# Swapping residues in a minibinder for a DNA repair methyltransferase

The target is methylated-DNA--[protein]-cysteine S-methyltransferase from Pseudomonadaceae, a protein that repairs alkylated DNA. Its site spans helices and loops, mixing arginines with small residues such as alanine, glycine and serine.

Target sequence: MSSASSIHYLCQASSLGTLLVAADDNGLRAIQLADSTAAAIAALQARFPQATLHVSQHSLSADLERILTWLEHPRNTLQLEHPLAPRGTAFQQQVWHALQQTRPGERLSYQQLATRLGKPTASRAVAGACAANPLALVIPCHRVVRSDGGISGYRWGITRKQALLQREQTAGLLQAS

The 66-residue binder has two helices joined by a loop, and starts as: MSSSEDEKDDQYFQKYFKLQKKMQKKMQAQRGKKGGGKKDPEDEYYEEEEELEKEVEEEEEEEEEE

Co-folded model of the target and the binder:
Amino acid sequence: MSSASSIHYLCQASSLGTLLVAADDNGLRAIQLADSTAAAIAALQARFPQATLHVSQHSLSADLERILTWLEHPRNTLQLEHPLAPRGTAFQQQVWHALQQTRPGERLSYQQLATRLGKPTASRAVAGACAANPLALVIPCHRVVRSDGGISGYRWGITRKQALLQREQTAGLLQAS
Amino acid sequence: MSSSEDEKDDQYFQKYFKLQKKMQKKMQAQRGKKGGGKKDPEDEYYEEEEELEKEVEEEEEEEEEE
């Protein structure tokens, strides 16, 4: 039943802080932005308290580089080589999947996302799923905003959410022109 | 929709975020202890998230009937 698990990770500095990607045999389990490498690793260990953490350059470097390139000019849907393996309830998985169908520059309210899922009265549960998202950027919960357009909470900090939304807006304008 | 619905959505975002921090502190405090417990701490975390989700769904259903 229980056994020590292994989580492989790689960190690198980015324009929005330390980017960390982490995977196990099932695929990518965490993508995080943090203020330092130490903070990123601490958050990863707190999420997987029974796991042994290993640095893994070879298996994760390609996806990390894809994220870093995308982050500067988020013009297209971020696609990664490793499968996405976020753990969560069936409803959370539905929300995260719907988020993956959005495009850079798109913004929607919690209510609009709930309606898109066929559950228009479930906006609070949608907000919970956004808070529970373990895979920054590739599951783009930063695109979910208040119905009045205001910026709401973000697991990796509101300043980062604002920056992501601005970068996506800029990339969308250049792509459309 | 009204700004009061946005405030409720924001409240539940914060509820989930606080639960995550609470459970991460609990799991970190248990790190390094020899297991003898009946459940994986990660499974306990997701059971708590599942219970919060059920609570939210019940609350939303009650308000829908108004």

Every structure and binding effect here is computed, not measured. Each candidate is made from, and compared with, the working design, meaning the best so far. All swaps are in the binder.

## Candidate 1

True or false: D6E/E7D/K8Q/F17L and the starting design are predicted to bind about equally? False; the candidate is predicted to bind better, and becomes the working design.

D7 gains a salt bridge to target R146. E6 keeps its hydrogen bonds to target S147 while escaping the like charge of target D148, and Q8 removes a positive charge beside target R124. L17 adds contact with target A131. Better charge matching plausibly helps, though no swap is isolated.

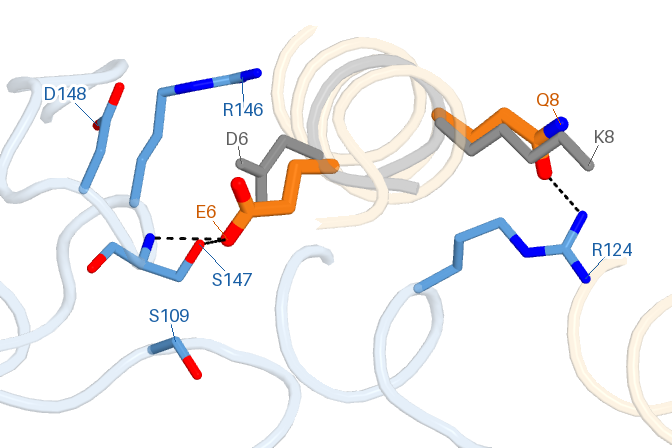
D6E and K8Q near target R124, R146, S147 and D148, with old side chains gray, new ones orange and target residues blue. Here and below, any dashes link polar atoms that lie close in one sampled model; a bond that most other predictions lack is treated as absent in the text.

## Candidate 2

Does S3N/E49T/E53Q/E60D enhance binding? No, predicted binding falls sharply.

The shorter D60 keeps a salt bridge to target R124 but loses hydrogen bonds to the target backbone from S123 to A125, suggesting that reach matters as well as charge. Q53 loses the hydrogen bond to target T89, which T49 now touches, and N3 only grazes target R146.

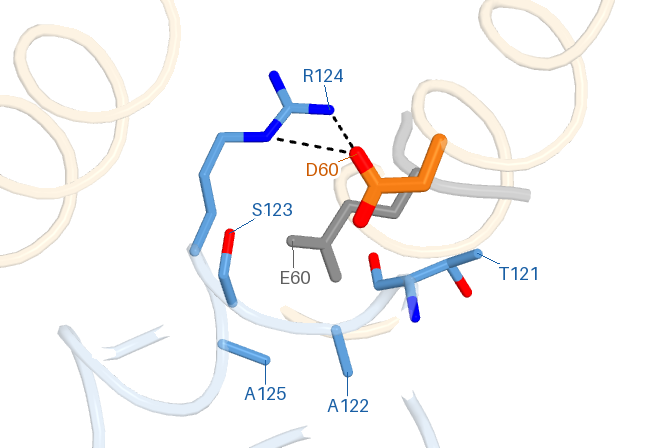
E60D beside target residues T121 to A125.

## Candidate 3

What is the verdict on E6D/D9A/Y46K/E60K? Unfavourable, with weaker predicted binding.

A9 lacks the carboxylate that hydrogen-bonds to target S123 and the backbone of target R124. Neither lysine holds a steady contact, perhaps because the target's R87 and R124 repel them. D6 preserves the glutamate's contacts.

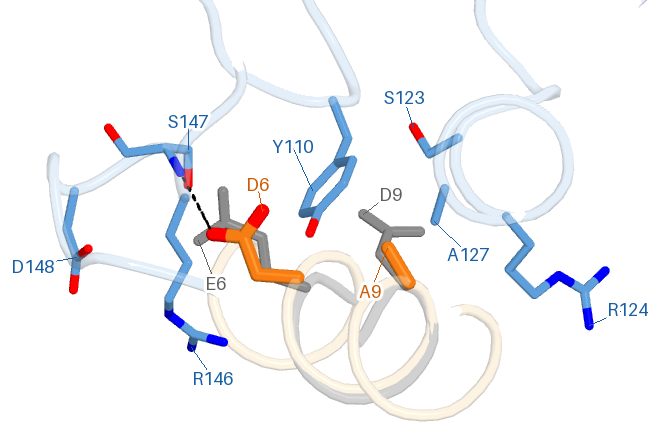
E6D and D9A near target Y110, S123, R124 and S147.

## Candidate 4

Is it true that Q8K/F13H/Q28L/E64L leaves predicted binding about the same? No; modelled binding improves, and this becomes the working design.

Where Q28 has no lasting contact, L28 rests against target A42, Q45 and A46, a largely nonpolar patch suited to leucine. H13 and L64 keep their predecessors' partners, while K8 restores a like charge beside target R124. The new packing is a likely contributor, but the swaps share the credit.

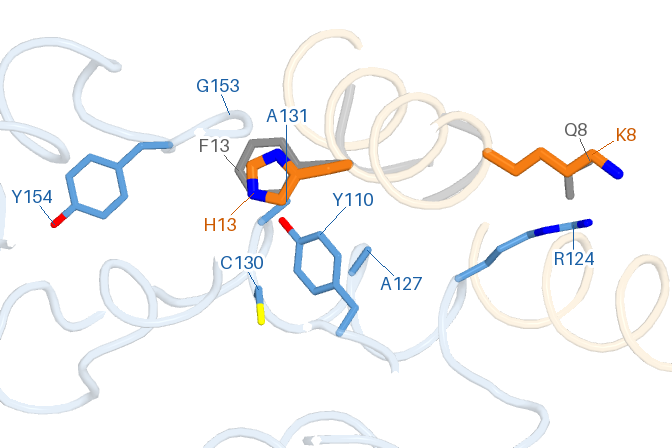
F13H and Q8K near target R124, A127, C130, A131 and Y154.

## Candidate 5

Does D7E/D43Y/Y45E/E53S strengthen binding? No, it is predicted to be far worse, with no reliable placement on the target.

In the working design, D43 pairs with target R87, Y45 hydrogen-bonds to target R47, and E53 to target T89. Replacing them together may unseat the second helix.

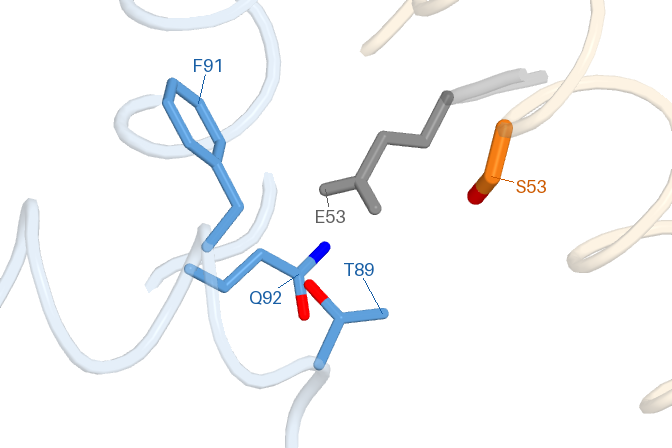
E53S laid onto the working design's pose, near target T89, F91 and Q92.

## Candidate 6

How does S3A/P41K/E42S/L64N fare? Badly, with much weaker predicted binding.

The pose is uncertain, so only the old contacts offer clues. P41 sits against target P49 and Q50, and E42 pairs with target R87. Removing that acid and adding a lysine may suit this basic region poorly.

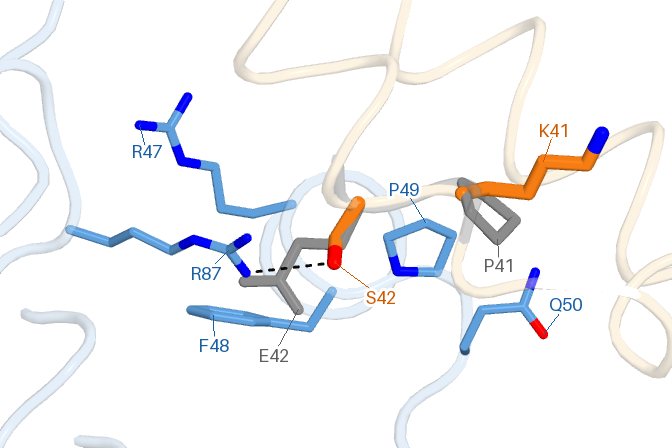
E42S and P41K near target F48, P49, Q50 and R87.

## Candidate 7

True or false: D7E/H13F/Q20Y/M27I matches the working design in predicted binding? False; it is computed to bind far worse.

E7 loses the salt bridge to target R146. Y20 lies against target R47 and R155, giving up glutamine's hydrogen bond to the backbone of target A131. F13 and I27 keep the same partners, so positions 7 and 20 are the likelier causes.

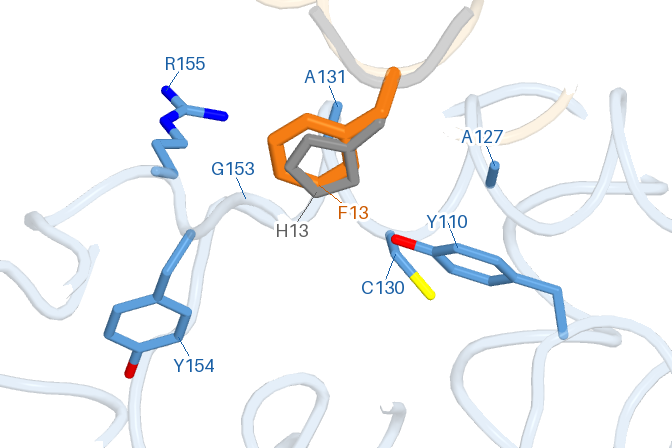
H13F among target A127, C130, A131, G153 and Y154.

## Candidate 8

Does M1H/Q20D/E60H/E63I enhance binding? No, it greatly reduces predicted binding.

D20 gains salt bridges to target R47 and R155 but loses the backbone bond to target A131. H60 bonds to target T121 and A122 instead of S123 and R124, and I63 cannot pair with target R124. The new salt bridges apparently fail to compensate.

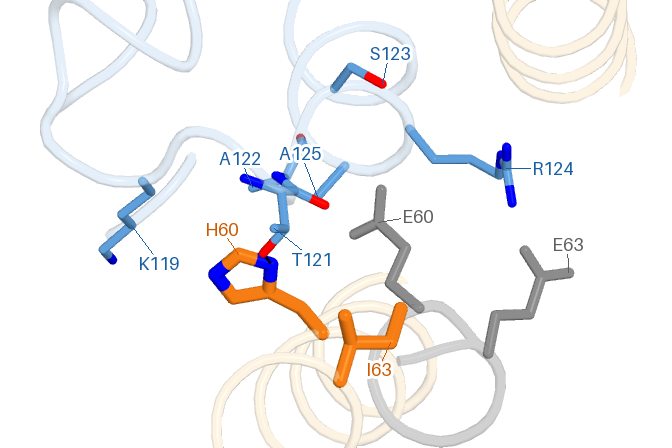
E60H and E63I beside target T121, A122, S123 and R124.

## Candidate 9

What is the verdict on E6D/Y16F/E50Q/E60Q? Unfavourable: modelled binding weakens.

D6 sits near the like charge of target D148, and F16 loses touch with target A131 and A132. Q50 still meets target T89, and Q60 keeps the backbone bonds to target S123 and R124, but neutral amides may be less attracted to this surface.

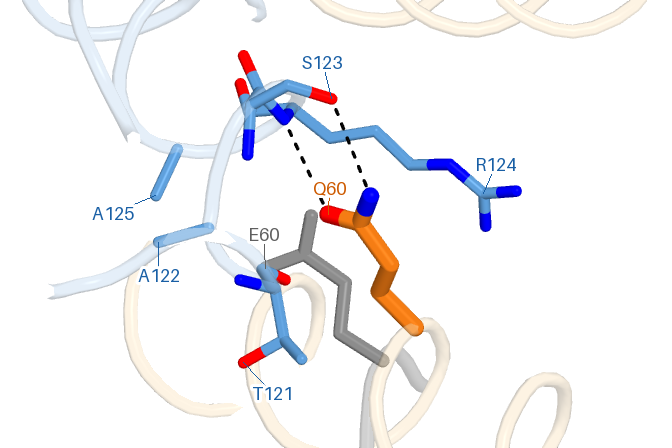
E60Q beside target T121, S123 and R124.

## Candidate 10

Is Y12N/Q20R/E50M/E63R expected to bind about as well as the working design? No; it is expected to bind far worse, and no dependable pose emerges.

The swaps remove Y12's ring and E63's charge, both partners of target R124. Arginines at binder positions 20 and 63 probably add repulsion from the target's own arginines.

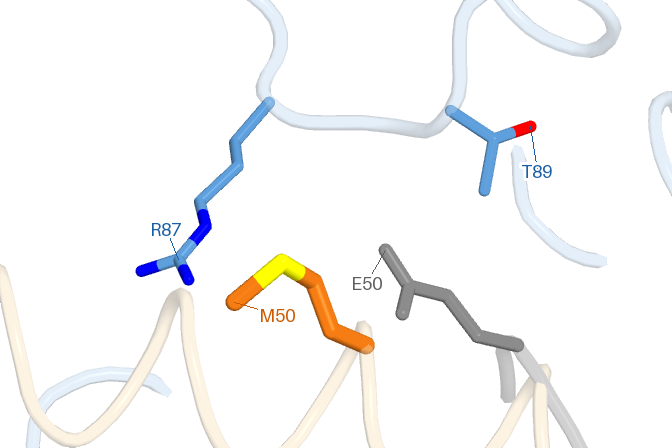
E50M laid onto the working design's pose, near target R87 and T89.

## Candidate 11

Does D9V/D10E/Q20M/E60D improve binding? No, predicted binding drops steeply.

V9, M20 and D60 all lose hydrogen bonds to the target backbone. E10 still pairs with target R146 and D60 pairs with target R124, again suggesting that salt bridges are poor substitutes for those bonds.

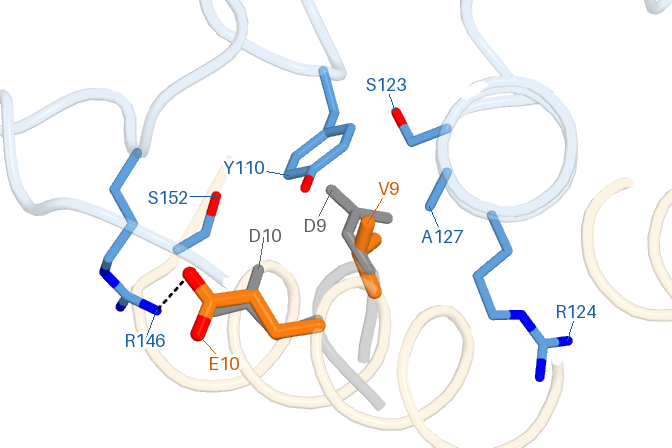
D9V and D10E near target Y110, S123, R124 and R146.

## Candidate 12

How does E6L/L28H/E60N/E63V fare? Very unfavourably in the prediction, which cannot place the binder with confidence.

The swaps strip away acids facing target R146 and R124, and put a more polar ring where L28 meets target A42 and A46. Lost attraction and poorer packing could both contribute.

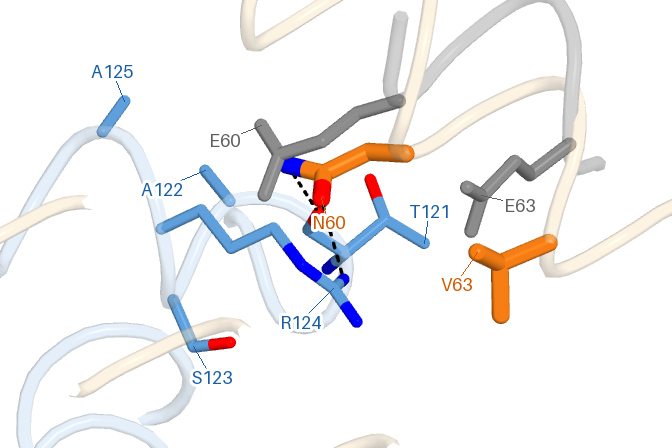
E60N and E63V beside target residues T121 to A125.

## Candidate 13

True or false: L17Y/L28V/E49F/V56Y leaves predicted binding about equal? False; it is modelled as far weaker.

Y17 gains a hydrogen bond to the backbone of target R155. However, V28 trades leucine's patch for target P49, and F49 loses the salt bridge to target R47. Binder D9 and Q20 also lose their bonds to the target backbone, perhaps because the added rings disturb the fit.

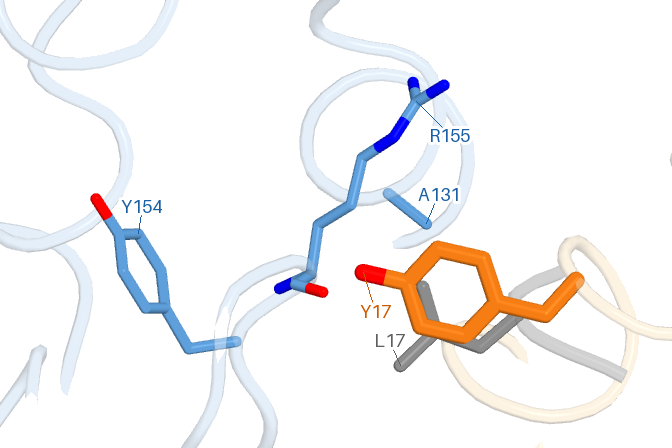
L17Y near target A131, Y154 and R155.

## Candidate 14

Does E6D/D10V/Y12D/L17Y enhance binding? No, predicted binding is much reduced, and the pose is unresolved.

V10 cannot keep D10's salt bridge to target R146, and D12 lacks the ring that lies against target R124. Either loss might loosen the first helix.

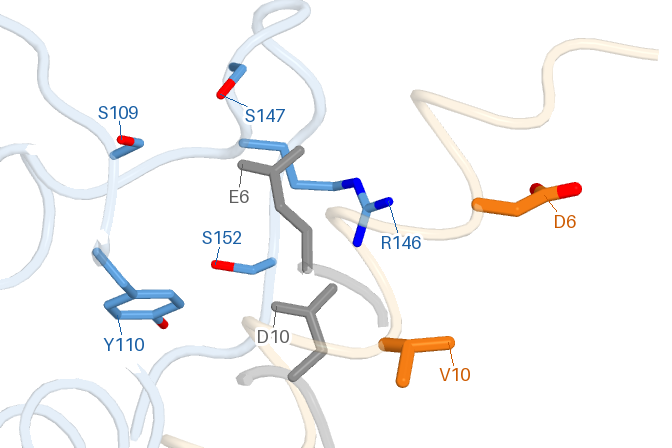
E6D and D10V laid onto the working design's pose, near target Y110, R146 and S147.

## Candidate 15

What is the verdict on E5N/D9Y/H13V/E42F? Unfavourable, with weaker computed binding and a shifted pose.

The small V13 no longer reaches target C130, G153 or Y154. Y9 loses the backbone bond to target R124, and F42 the salt bridge to target R87. N5's new hydrogen bonds to target S123 and R124 seem insufficient in return.

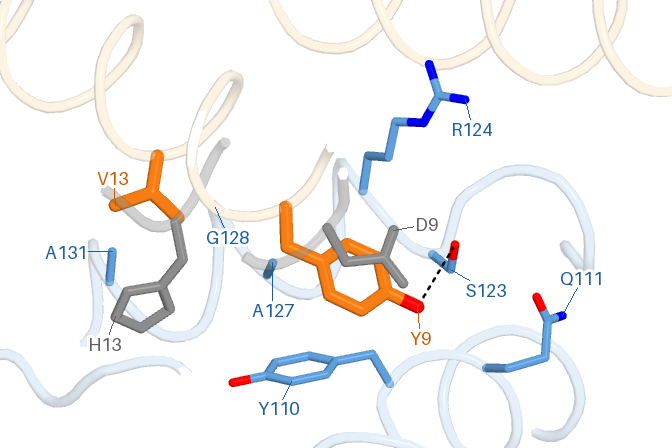
D9Y and H13V near target Y110, S123, R124, A127 and A131.

## Candidate 16

Is it true that Y12F/L17E/R31M/Y46F roughly preserves predicted binding? No; the prediction is far worse, with no trustworthy pose.

M31 and F46 lack the polar groups with which R31 and Y46 can hydrogen-bond to target Q45 and R47. E17 puts a charge where leucine covers target A131, which may be costly despite nearby target R155.

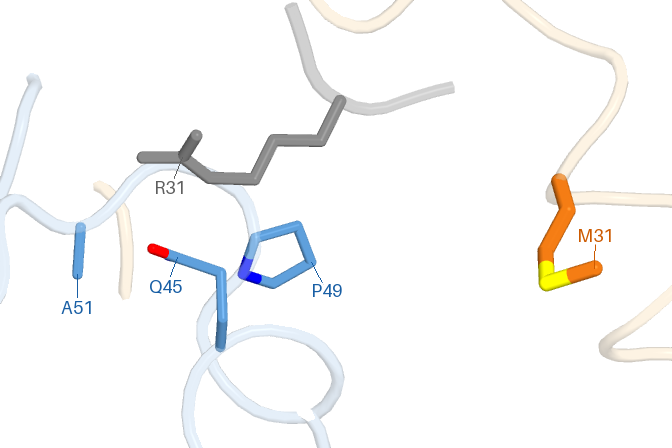
R31M laid onto the working design's pose, near target Q45, P49 and A51.

## Candidate 17

Does E5D/D9N/M27I/E53Y strengthen binding? No, it is predicted to weaken it greatly.

N9 and I27 retain the old contacts, although N9 is uncharged. Y53 stays against target F91 but loses the hydrogen bond to target T89. These modest changes do not fully explain so large a drop.

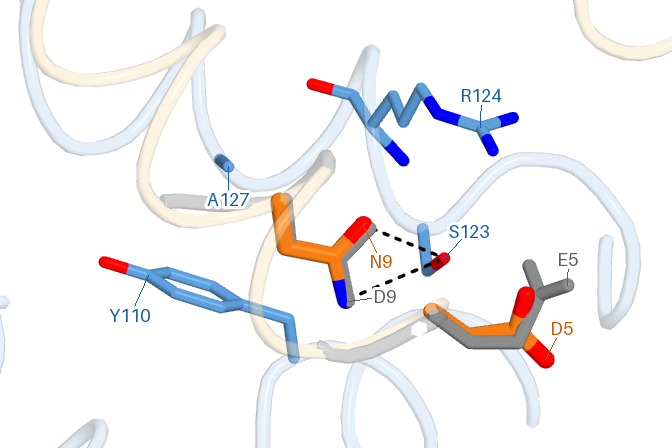
D9N and E5D near target Y110, S123, R124 and A127.

## The resulting design

Candidate 4 is the best overall, carrying D6E/E7D/F13H/F17L/Q28L/E64L relative to the start, with position 8 back to lysine. Its interface is confidently predicted.

Final sequence: MSSSEEDKDDQYHQKYLKLQKKMQKKMLAQRGKKGGGKKDPEDEYYEEEEELEKEVEEEEEEELEE

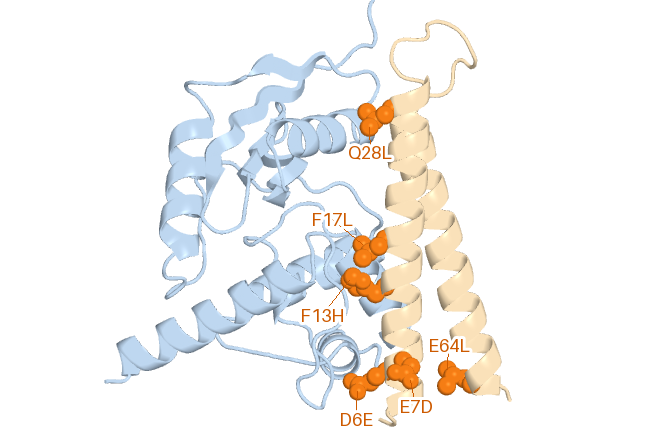
The final complex, with the target pale blue, the binder pale orange and side chains that differ from the start as orange spheres.

## What this target wants

Because the swaps come in groups, preferences at single positions are inferences. The predictions favour hydrogen bonds to the target backbone: from binder E6 to S147, D9 to R124, Q20 to A131, and E60 to S123 and R124. They also favour acids facing the target's arginines, at binder positions 7, 10, 42, 43, 49 and 63, and a glutamate at 53 for target T89.

For packing, they favour a ring at binder position 13, leucines at 17 and 28, and tyrosines at 12, 16, 45 and 46. They generally disfavour replacing interface acids with basic or nonpolar residues, shortening E60, adding bulky rings along the second helix, and trading a backbone hydrogen bond for a salt bridge.